Substitutions in a minibinder against a Capnocytophaga DUF4288 domain-containing protein

Target sequence: MNYYIALVLLETENLVSKVKTYDETTLSIKAFSVEQARELAIKYGKSCEANYKNGLGEDITIHFKQLIDVNQYLRDEYQDSVLELYSRHFEDLNSYSNFEKLYSK

Starting binder sequence (93 residues): SNKIELDLAEFDKKYPPDTPAGAYALSMIMKIIPLRNMIAENGAEEDIVAALREKLSELFRLFPEAKAVFRQAGENTESPDVSRILLEVVDEN

Co-folded model of the target and the binder:
């Protein structure tokens, strides 16, 4: 069994106002392969889906938007106080700023 | 479908999501959704059922008005396992 970090994107839409919001959820997954970890991450993302009515009686829908990333991490047999679970590389600051704009706005 | 349907209209009037209590209640409700949906899709696996019961009991202890929301959800679902579990926890609390 290996350990994976997965990032899942959920979209919440108010079907009356058409306003959309987004949640990026981080998962720790135990799986036999990266292929299985992807499958489990997608299944979890779909398990988060819901419909509800808010206080104004407006219909809200939450749906799985996409799997963002899956990376294997190693459980350290040495007891360190810090363990790196996820890392994303950007070649320059503009690339990071453009990425951050897409996910934070 | 196996996706949960909730009516929060009356609950949100008492606990508006833009207040600390309402935000906390909504956060608890959102963590219940995947557990319920996993049972609806995959059946009543023991560890998932235990987690769902625990989270529902804590929600109902802190926010008794949420019982009406989940009673309705239990009555409206096509999943016999989800219906049984939701209604049992509502009745136990």
């Amino acid at each position: 069994m290996n350990y994976y970090i997965a990032l899942v994107l959920l979209e919440t839409e108010n079907l009356v106002s058409k306003v959309k919001t987004y949640d990026e959820t981080t998962l720790s997954i135990k799986a036999f392969s990266v292929e299985q970890a992807r499958e489990l991450a997608i299944k979890y993302g779909k398990s988060c889906e819901a419909n509800y009515k808010n206080g104004l009686g407006e219909d809200i829908t939450i749906h799985f938007k996409q799997l963002i990333d899956v990376n294997q991490y190693l459980r350290d047999e040495y007891q360190d106080s810090v363990l790196e679970l996820y890392s994303r590389h950007f070649e320059d600051l503009n690339s990071y700023s453009n990425f951050e704009k897409l996910y934070s706005k | 479908s196996n996706k949960i349907e909730l009516d929060l209209a009356e609950f949100d009037k008492k606990y508006p999501p833009d207040t600390p209590a309402g935000a906390y209640a909504l956060s608890m409700i959102m963590k219940i959704i995947p557990l319920r949906n996993m049972i609806a899709e995959n059946g009543a696996e023991e560890d998932i059922v235990a987690a769902l019961r625990e989270k529902l009991s804590e929600l109902f202890r802190l926010f008794p008005e949420a019982k009406a929301v989940f009673r309705q959800a239990g009555e409206n679902t096509e999943s016999p396992d989800v219906s049984r579990i939701l209604l049992e926890v509502v009745d136990e609390n």

The site on the target, a DUF4288 domain-containing protein from Capnocytophaga, runs from the end of a helix (K43 to C48) through a strand (A50 to N54) to the turn at G55, with I62 nearby. In the starting design, binder residues I4, L6, L8 and A9 form backbone hydrogen bonds with target N51 and K53, and binder D12 reaches the turn. The binder's second helix lays M30, I33 and P34 across the target's strands and helix, while its N37 and N42 add hydrogen bonds.

All structures and binding effects described here are computed, and none is measured. Each variant is made from and compared with the template, meaning the best design up to that point. Target residues are always labelled as such, and all others belong to the binder.

1. A9V/I33M is predicted to diminish binding greatly. In the template, A9 makes a backbone hydrogen bond with target K53, and I33 rests on target C48 and A50. The variant cannot be placed reliably on the target. A β-branched valine may suit the first helix poorly, or a flexible methionine may fit less snugly than isoleucine, but the two effects cannot be separated.

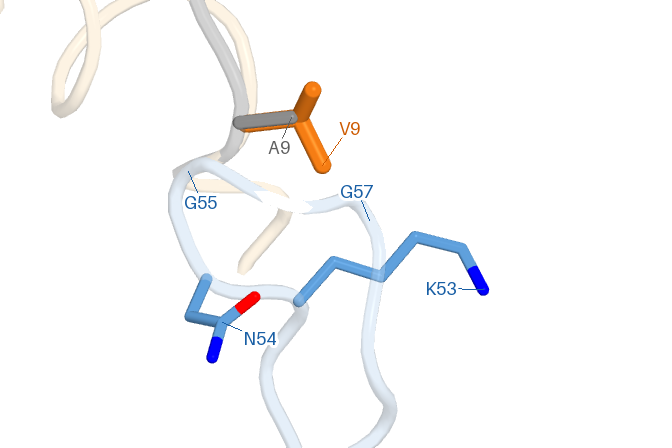
A9V overlaid on the template pose, with the old side chain in gray, the new one in orange and target K53, N54, G55 and G57 in blue. These views use one predicted model apiece and draw its polar contacts as dashes; some don't hold up in repeat predictions, and the text doesn't count them.

2. For L6Q/N42D, the prediction is a large loss of binding. L6 pairs through its backbone with target N51 and K53, and N42 hydrogen-bonds to target K43. No dependable model of the new contacts emerges. Since aspartate should be compatible with a nearby lysine, the loss of hydrophobic character at position 6 is the more plausible cause, although it is not isolated.

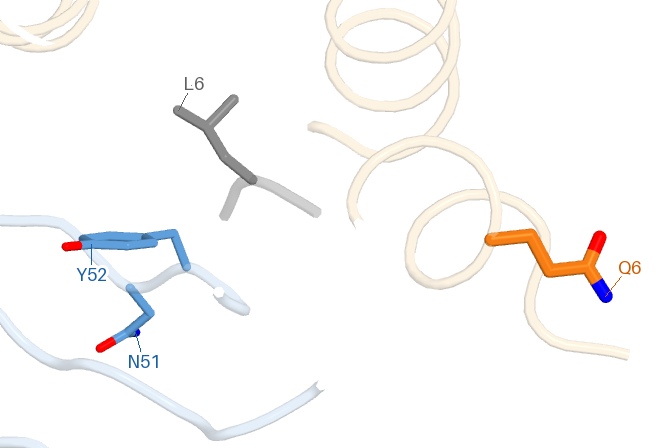
L6Q overlaid on the template pose, near target N51 and Y52.

3. I4V is predicted to diminish binding. Valine is one methylene group smaller, yet it keeps both the packing against target A50 and the backbone hydrogen bond with target N51. Elsewhere, M38 gains a contact with target Y44. The contacts do not explain the decline.

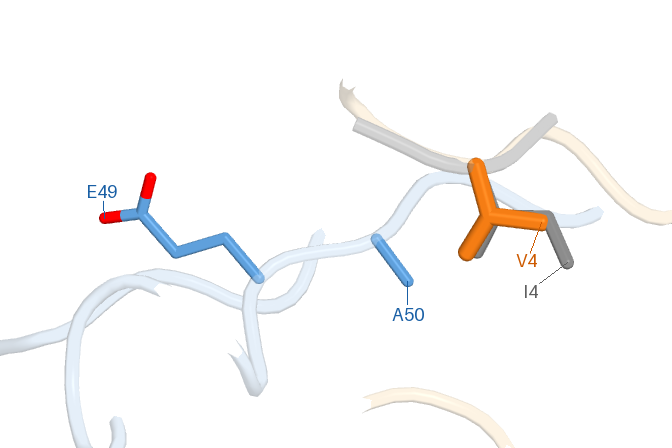
I4V beside target E49 and A50.

4. L6G/K13T sharply diminishes predicted binding. L6 lies in the short strand that pairs with the target, whereas K13, in the first helix, only grazes target G55. The variant's binding mode is uncertain. Glycine has no side chain and much more backbone freedom, so it may loosen the strand that presents the hydrogen bonds.

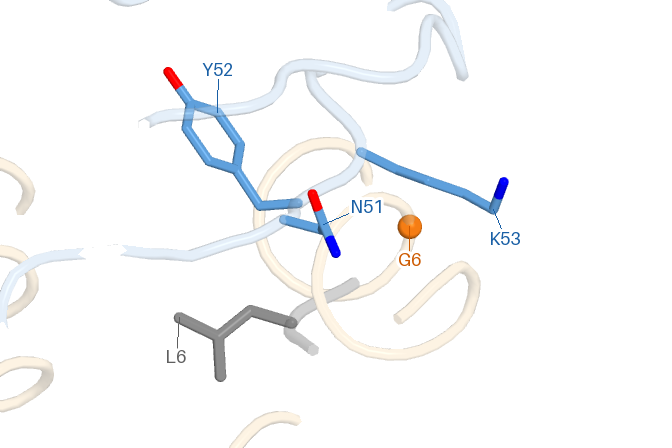
L6G on the template pose, with target N51, Y52 and K53.

5. A9L is predicted to boost binding, and this variant becomes the template. L9 retains the backbone hydrogen bond with target K53 and adds packing against target G55 and L56. The gain probably comes from the longer nonpolar side chain covering a part of the turn that alanine cannot reach.

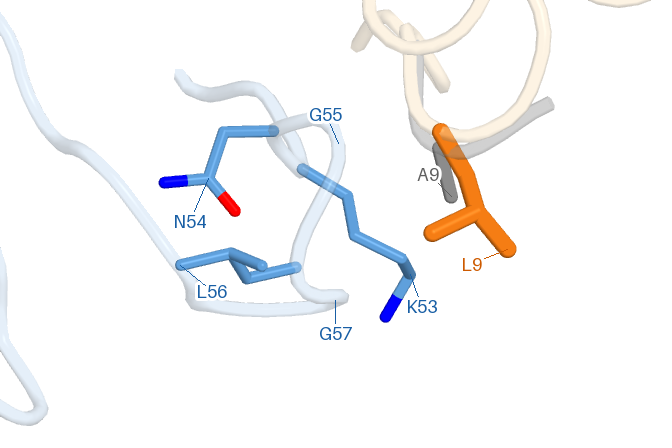
A9L with target K53, N54, G55, L56 and G57.

6. With I4A/D12Q, predicted binding falls steeply. In the template, I4 lies against target A50, and D12 both touches target G55 and hydrogen-bonds to its backbone. The substitutions thus alter both ends of the paired segment, but the modelled complex is too uncertain to show what causes the loss.

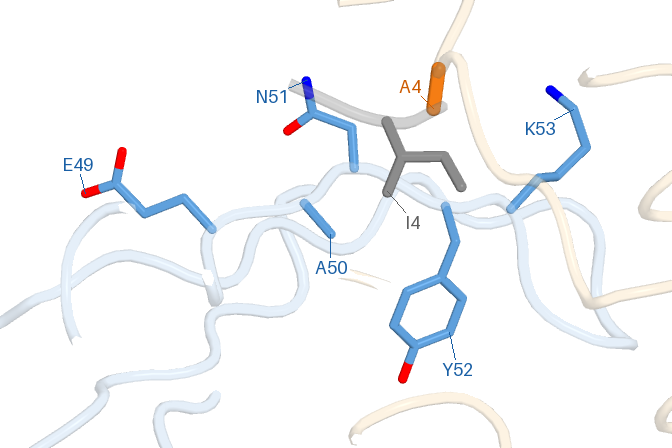
I4A on the template pose, alongside target E49 to K53.

7. L6K/L9I is expected to diminish binding severely. Both template leucines make backbone hydrogen bonds to the target strand, and L9 also covers target G55 and L56. The variant has no well-defined placement. Lysine brings a positive charge near target K53, and isoleucine puts a branch next to the helix backbone; either could disturb the pairing.

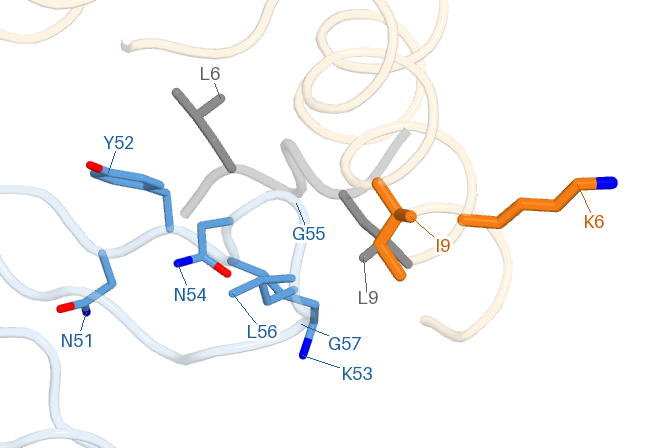
L6K/L9I on the template pose, alongside target N51 to G57.

8. A large drop in binding is predicted for D7E/L8W. D7 makes only glancing contact with target K53, while L8 sits against target Y52 and forms a backbone hydrogen bond with target K53. The new contacts are unresolved. Tryptophan may be too bulky for the space beside the tyrosine, though a contribution from D7E cannot be excluded.

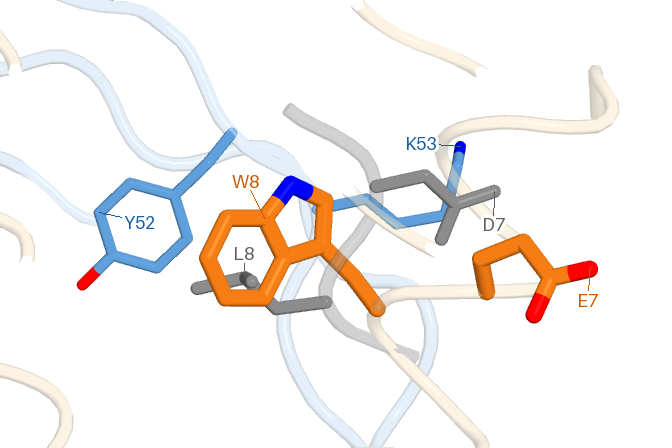
D7E/L8W overlaid on the template pose, with target Y52 and K53.

9. L8M/L9T leaves predicted binding about the same, and the template is retained. M8 preserves leucine's contacts with target Y52 and K53, suggesting that a flexible nonpolar chain of similar size fits here. T9 exchanges the contacts of L9 for a hydrogen bond to the backbone of target N54, and M30 loses its contact with target Y52. These gains and losses may roughly cancel.

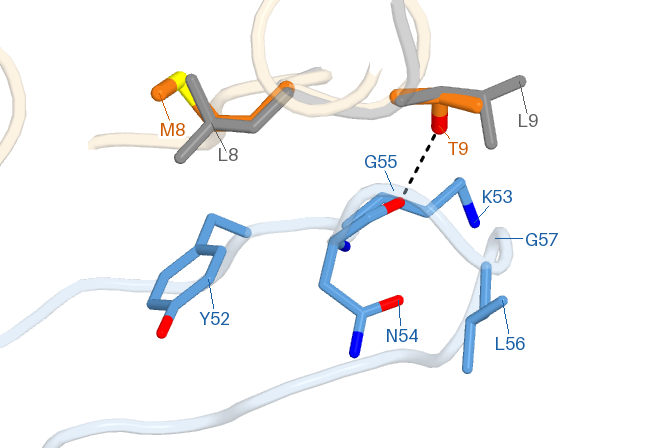
L8M/L9T alongside target Y52 to G57.

10. I33F/P34L is predicted to diminish binding substantially. I33 contacts target C48 and A50, and P34 nestles against target Y44, S47 and C48. No trustworthy complex is obtained for the variant. Both replacements are larger, so one or both may hold the binder's second helix away from this patch of mostly small target side chains.

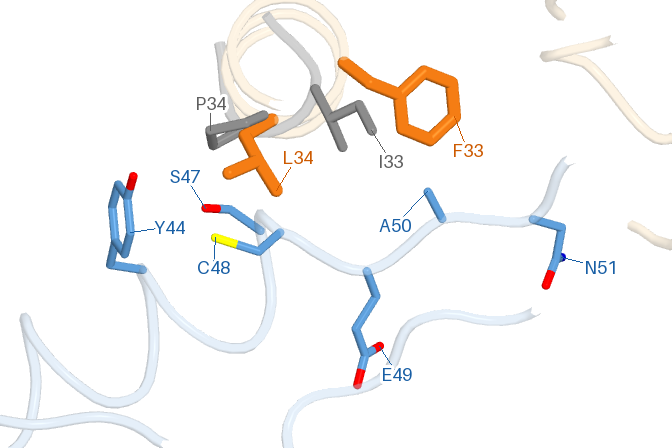
I33F/P34L on the template pose, facing target Y44, S47, C48 and A50.

11. I4A/L9T boosts predicted binding, and both substitutions pass into the template. A4 gives up the packing against target A50 but keeps the backbone hydrogen bond with target N51. T9 again trades leucine's contacts for a hydrogen bond to the backbone of target N54, a role suited to a short hydroxyl-bearing side chain. Neither substitution can take the credit alone: I4A accompanies a large loss in variant 6 and L9T little change in variant 9, so their effects may depend on context.

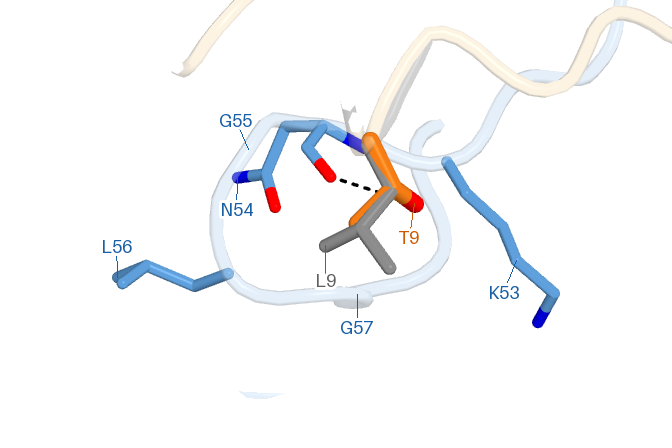
L9T with target K53, N54, G55, L56 and G57.

12. L8T alone is predicted to diminish binding greatly. L8 supplies nonpolar contact with target Y52 within the paired segment, and with threonine there the binder finds no convincing position on the target. Threonine is probably too short and polar to cover the aromatic ring as leucine and methionine do.

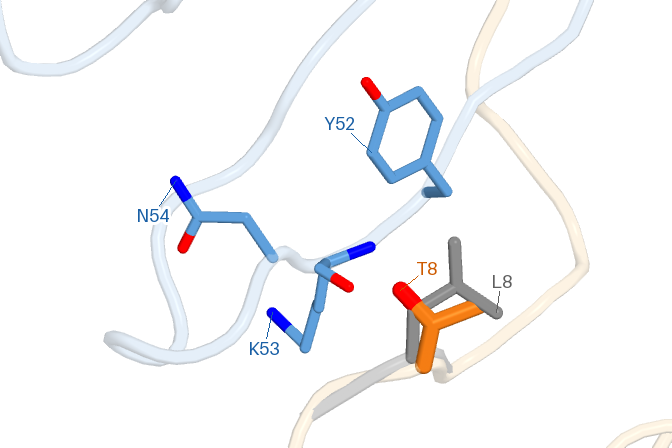
L8T on the template pose, near target Y52, K53 and N54.

13. L8Y brings a large predicted loss of binding. It replaces the same leucine beside target Y52, and the resulting arrangement is uncertain. Together with the threonine, methionine and tryptophan variants, this suggests that position 8 needs a medium-sized nonpolar chain and has little room for a rigid ring.

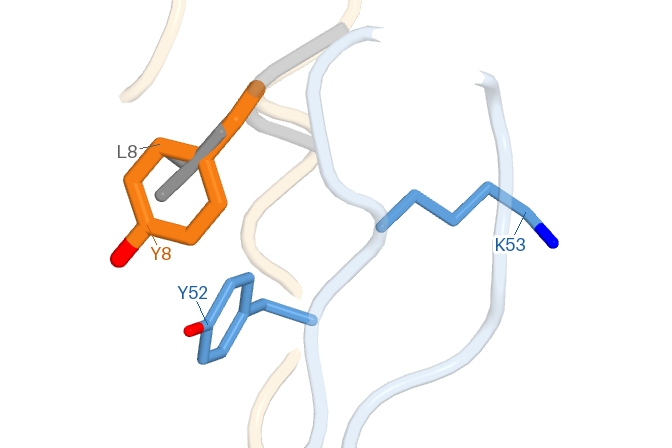
L8Y on the template pose, near target Y52 and K53.

14. D12Q/N42E is predicted to boost binding and becomes the template. Q12 keeps the hydrogen bond to the backbone of target G55 but loses the packing of D12 against target N54 and G55. N42 only brushes target K43 in the preceding template, whereas the longer, negatively charged E42 forms a salt bridge with it. That bridge is a likely source of the gain, although it is not tested alone. The design now carries both substitutions of variant 6, so that pair appears acceptable alongside T9 and E42.

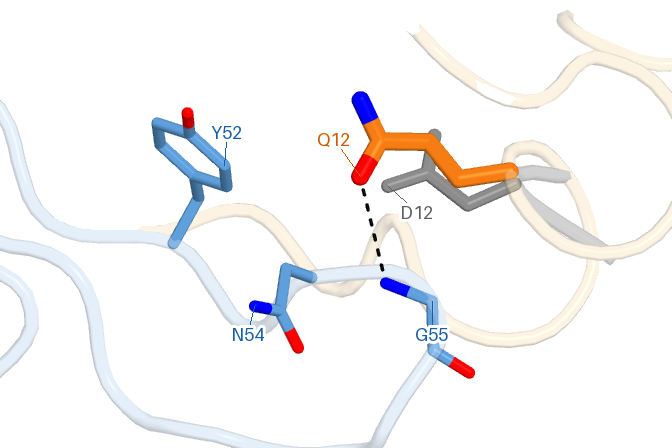
D12Q with target Y52, N54 and G55.

15. Predicted binding is much diminished by E5Q/L6R. E5 has only marginal contact with target N51, while the L6 backbone bonds to target N51 and K53. The variant's contacts cannot be assigned. Every replacement of L6 so far accompanies a large loss, always with a second substitution, which suggests without proving that leucine helps hold the strand in position.

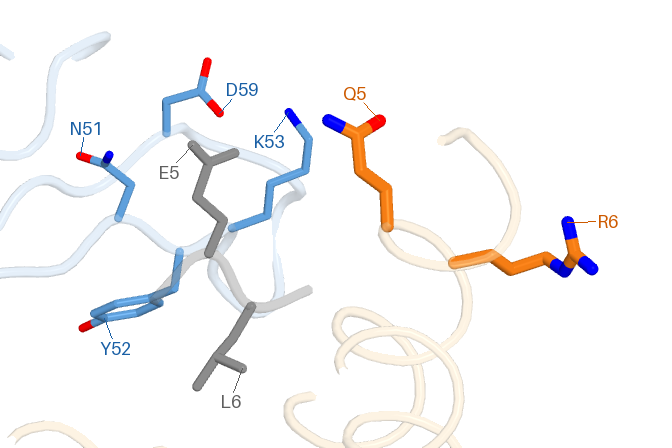
E5Q/L6R on the template pose, with target N51, Y52, K53 and D59.

16. M30G/E42K is predicted to diminish binding strongly. In the template, M30 lies against target Y52 and I62, and E42 pairs with target K43. No reliable structure of the complex results, but either change could be costly. Glycine removes the nonpolar side chain and tends to destabilize a helix, while lysine sets like charges close together.

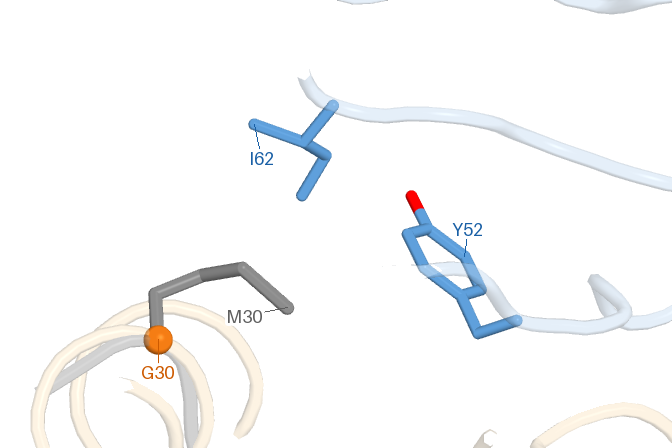
M30G overlaid on the template pose, with target Y52 and I62.

17. For T9K/M38Y, computed binding drops markedly. In this template, T9 hydrogen-bonds to the backbone of target K53 and N54, and M38 leans on target Y44 and S47. How the variant would sit is unclear. Lysine probably cannot reproduce threonine's short-range hydrogen bond, and tyrosine may crowd the target helix.

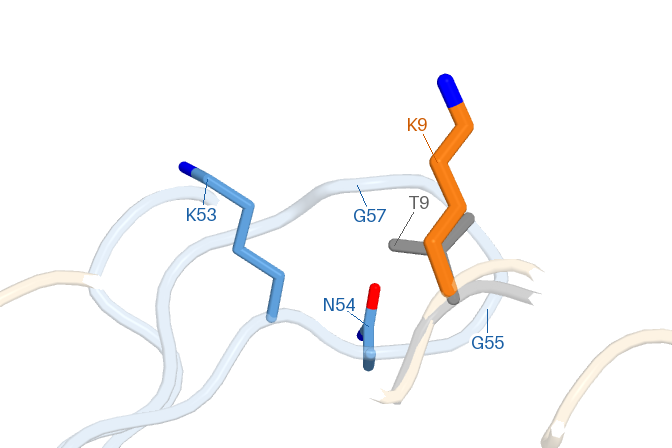
T9K with target K53, N54, G55 and G57.

18. L8W/I33H is expected to diminish binding greatly. It replaces two aliphatic contacts, L8 on target Y52 and I33 on target C48 and A50, and leaves the binding mode undefined. The result fits a size limit at position 8, though a polar histidine ring may also be a poor match for the nonpolar patch under position 33.

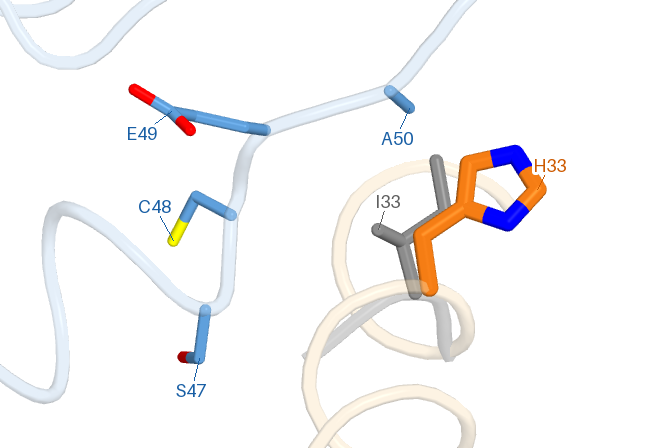
I33H on the template pose, facing target S47, C48, E49 and A50.

19. E5R leaves predicted binding essentially unchanged and is not carried forward. Arginine, like glutamate, only skims target N51. Tolerance of a charge reversal suggests that this side chain contributes little to the interface.

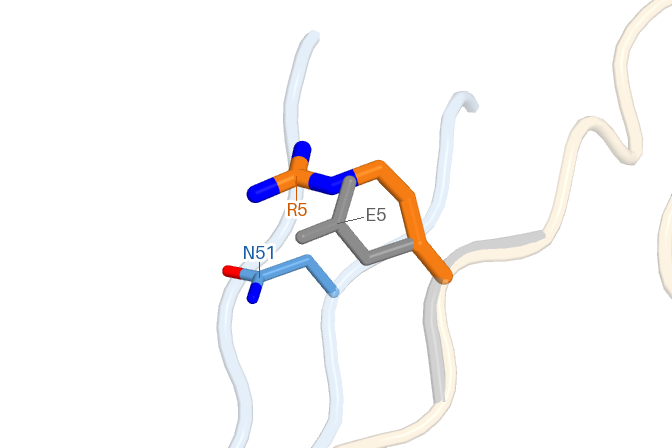
E5R beside target N51.

The best design overall is variant 14, which carries I4A/A9T/D12Q/N42E relative to the starting design. It is predicted to bind far better than the start, and its interface is modelled with confidence.

Final binder sequence: SNKAELDLTEFQKKYPPDTPAGAYALSMIMKIIPLRNMIAEEGAEEDIVAALREKLSELFRLFPEAKAVFRQAGENTESPDVSRILLEVVDEN

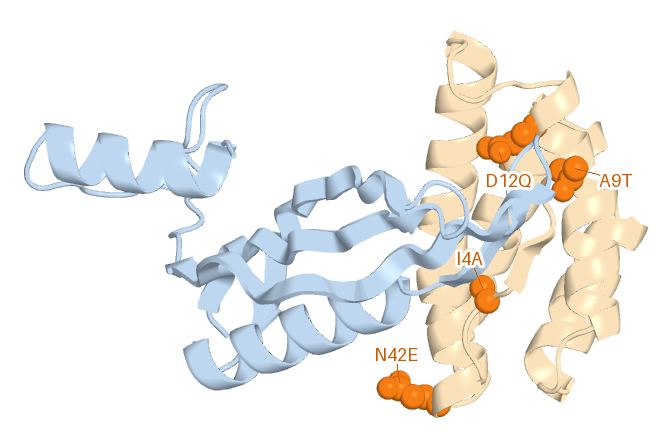
The final complex, with the target in pale blue, the binder in pale orange and the side chains that differ from the start as orange spheres.

Against this target, the predictions favor a binder that pairs its backbone with target N51 and K53 through positions 4, 6, 8 and 9. Leucine is preferred at position 6, and position 8 calls for leucine, or possibly methionine, against target Y52. Position 9 can engage the turn either with threonine, bonding to the backbone of target N54, or with leucine, covering target G55 and L56. Alanine suffices at position 4 when T9 is present, glutamine or aspartate at position 12 reaches the backbone of target G55, and position 5 accepts either charge.

On the second helix, the favored design keeps nonpolar M30, I33, P34 and M38 against the target, N37 bonded to the backbone of target S47 and E49, and glutamate at position 42 opposite target K43. The clearest changes to avoid are threonine or tyrosine at position 8 and, less severely, I4V. On the weaker evidence of paired substitutions, the predictions also disfavor glycine or polar residues at position 6, tryptophan at 8, glycine at 30, bulkier side chains at 33, 34 and 38, and lysine at 9 or 42.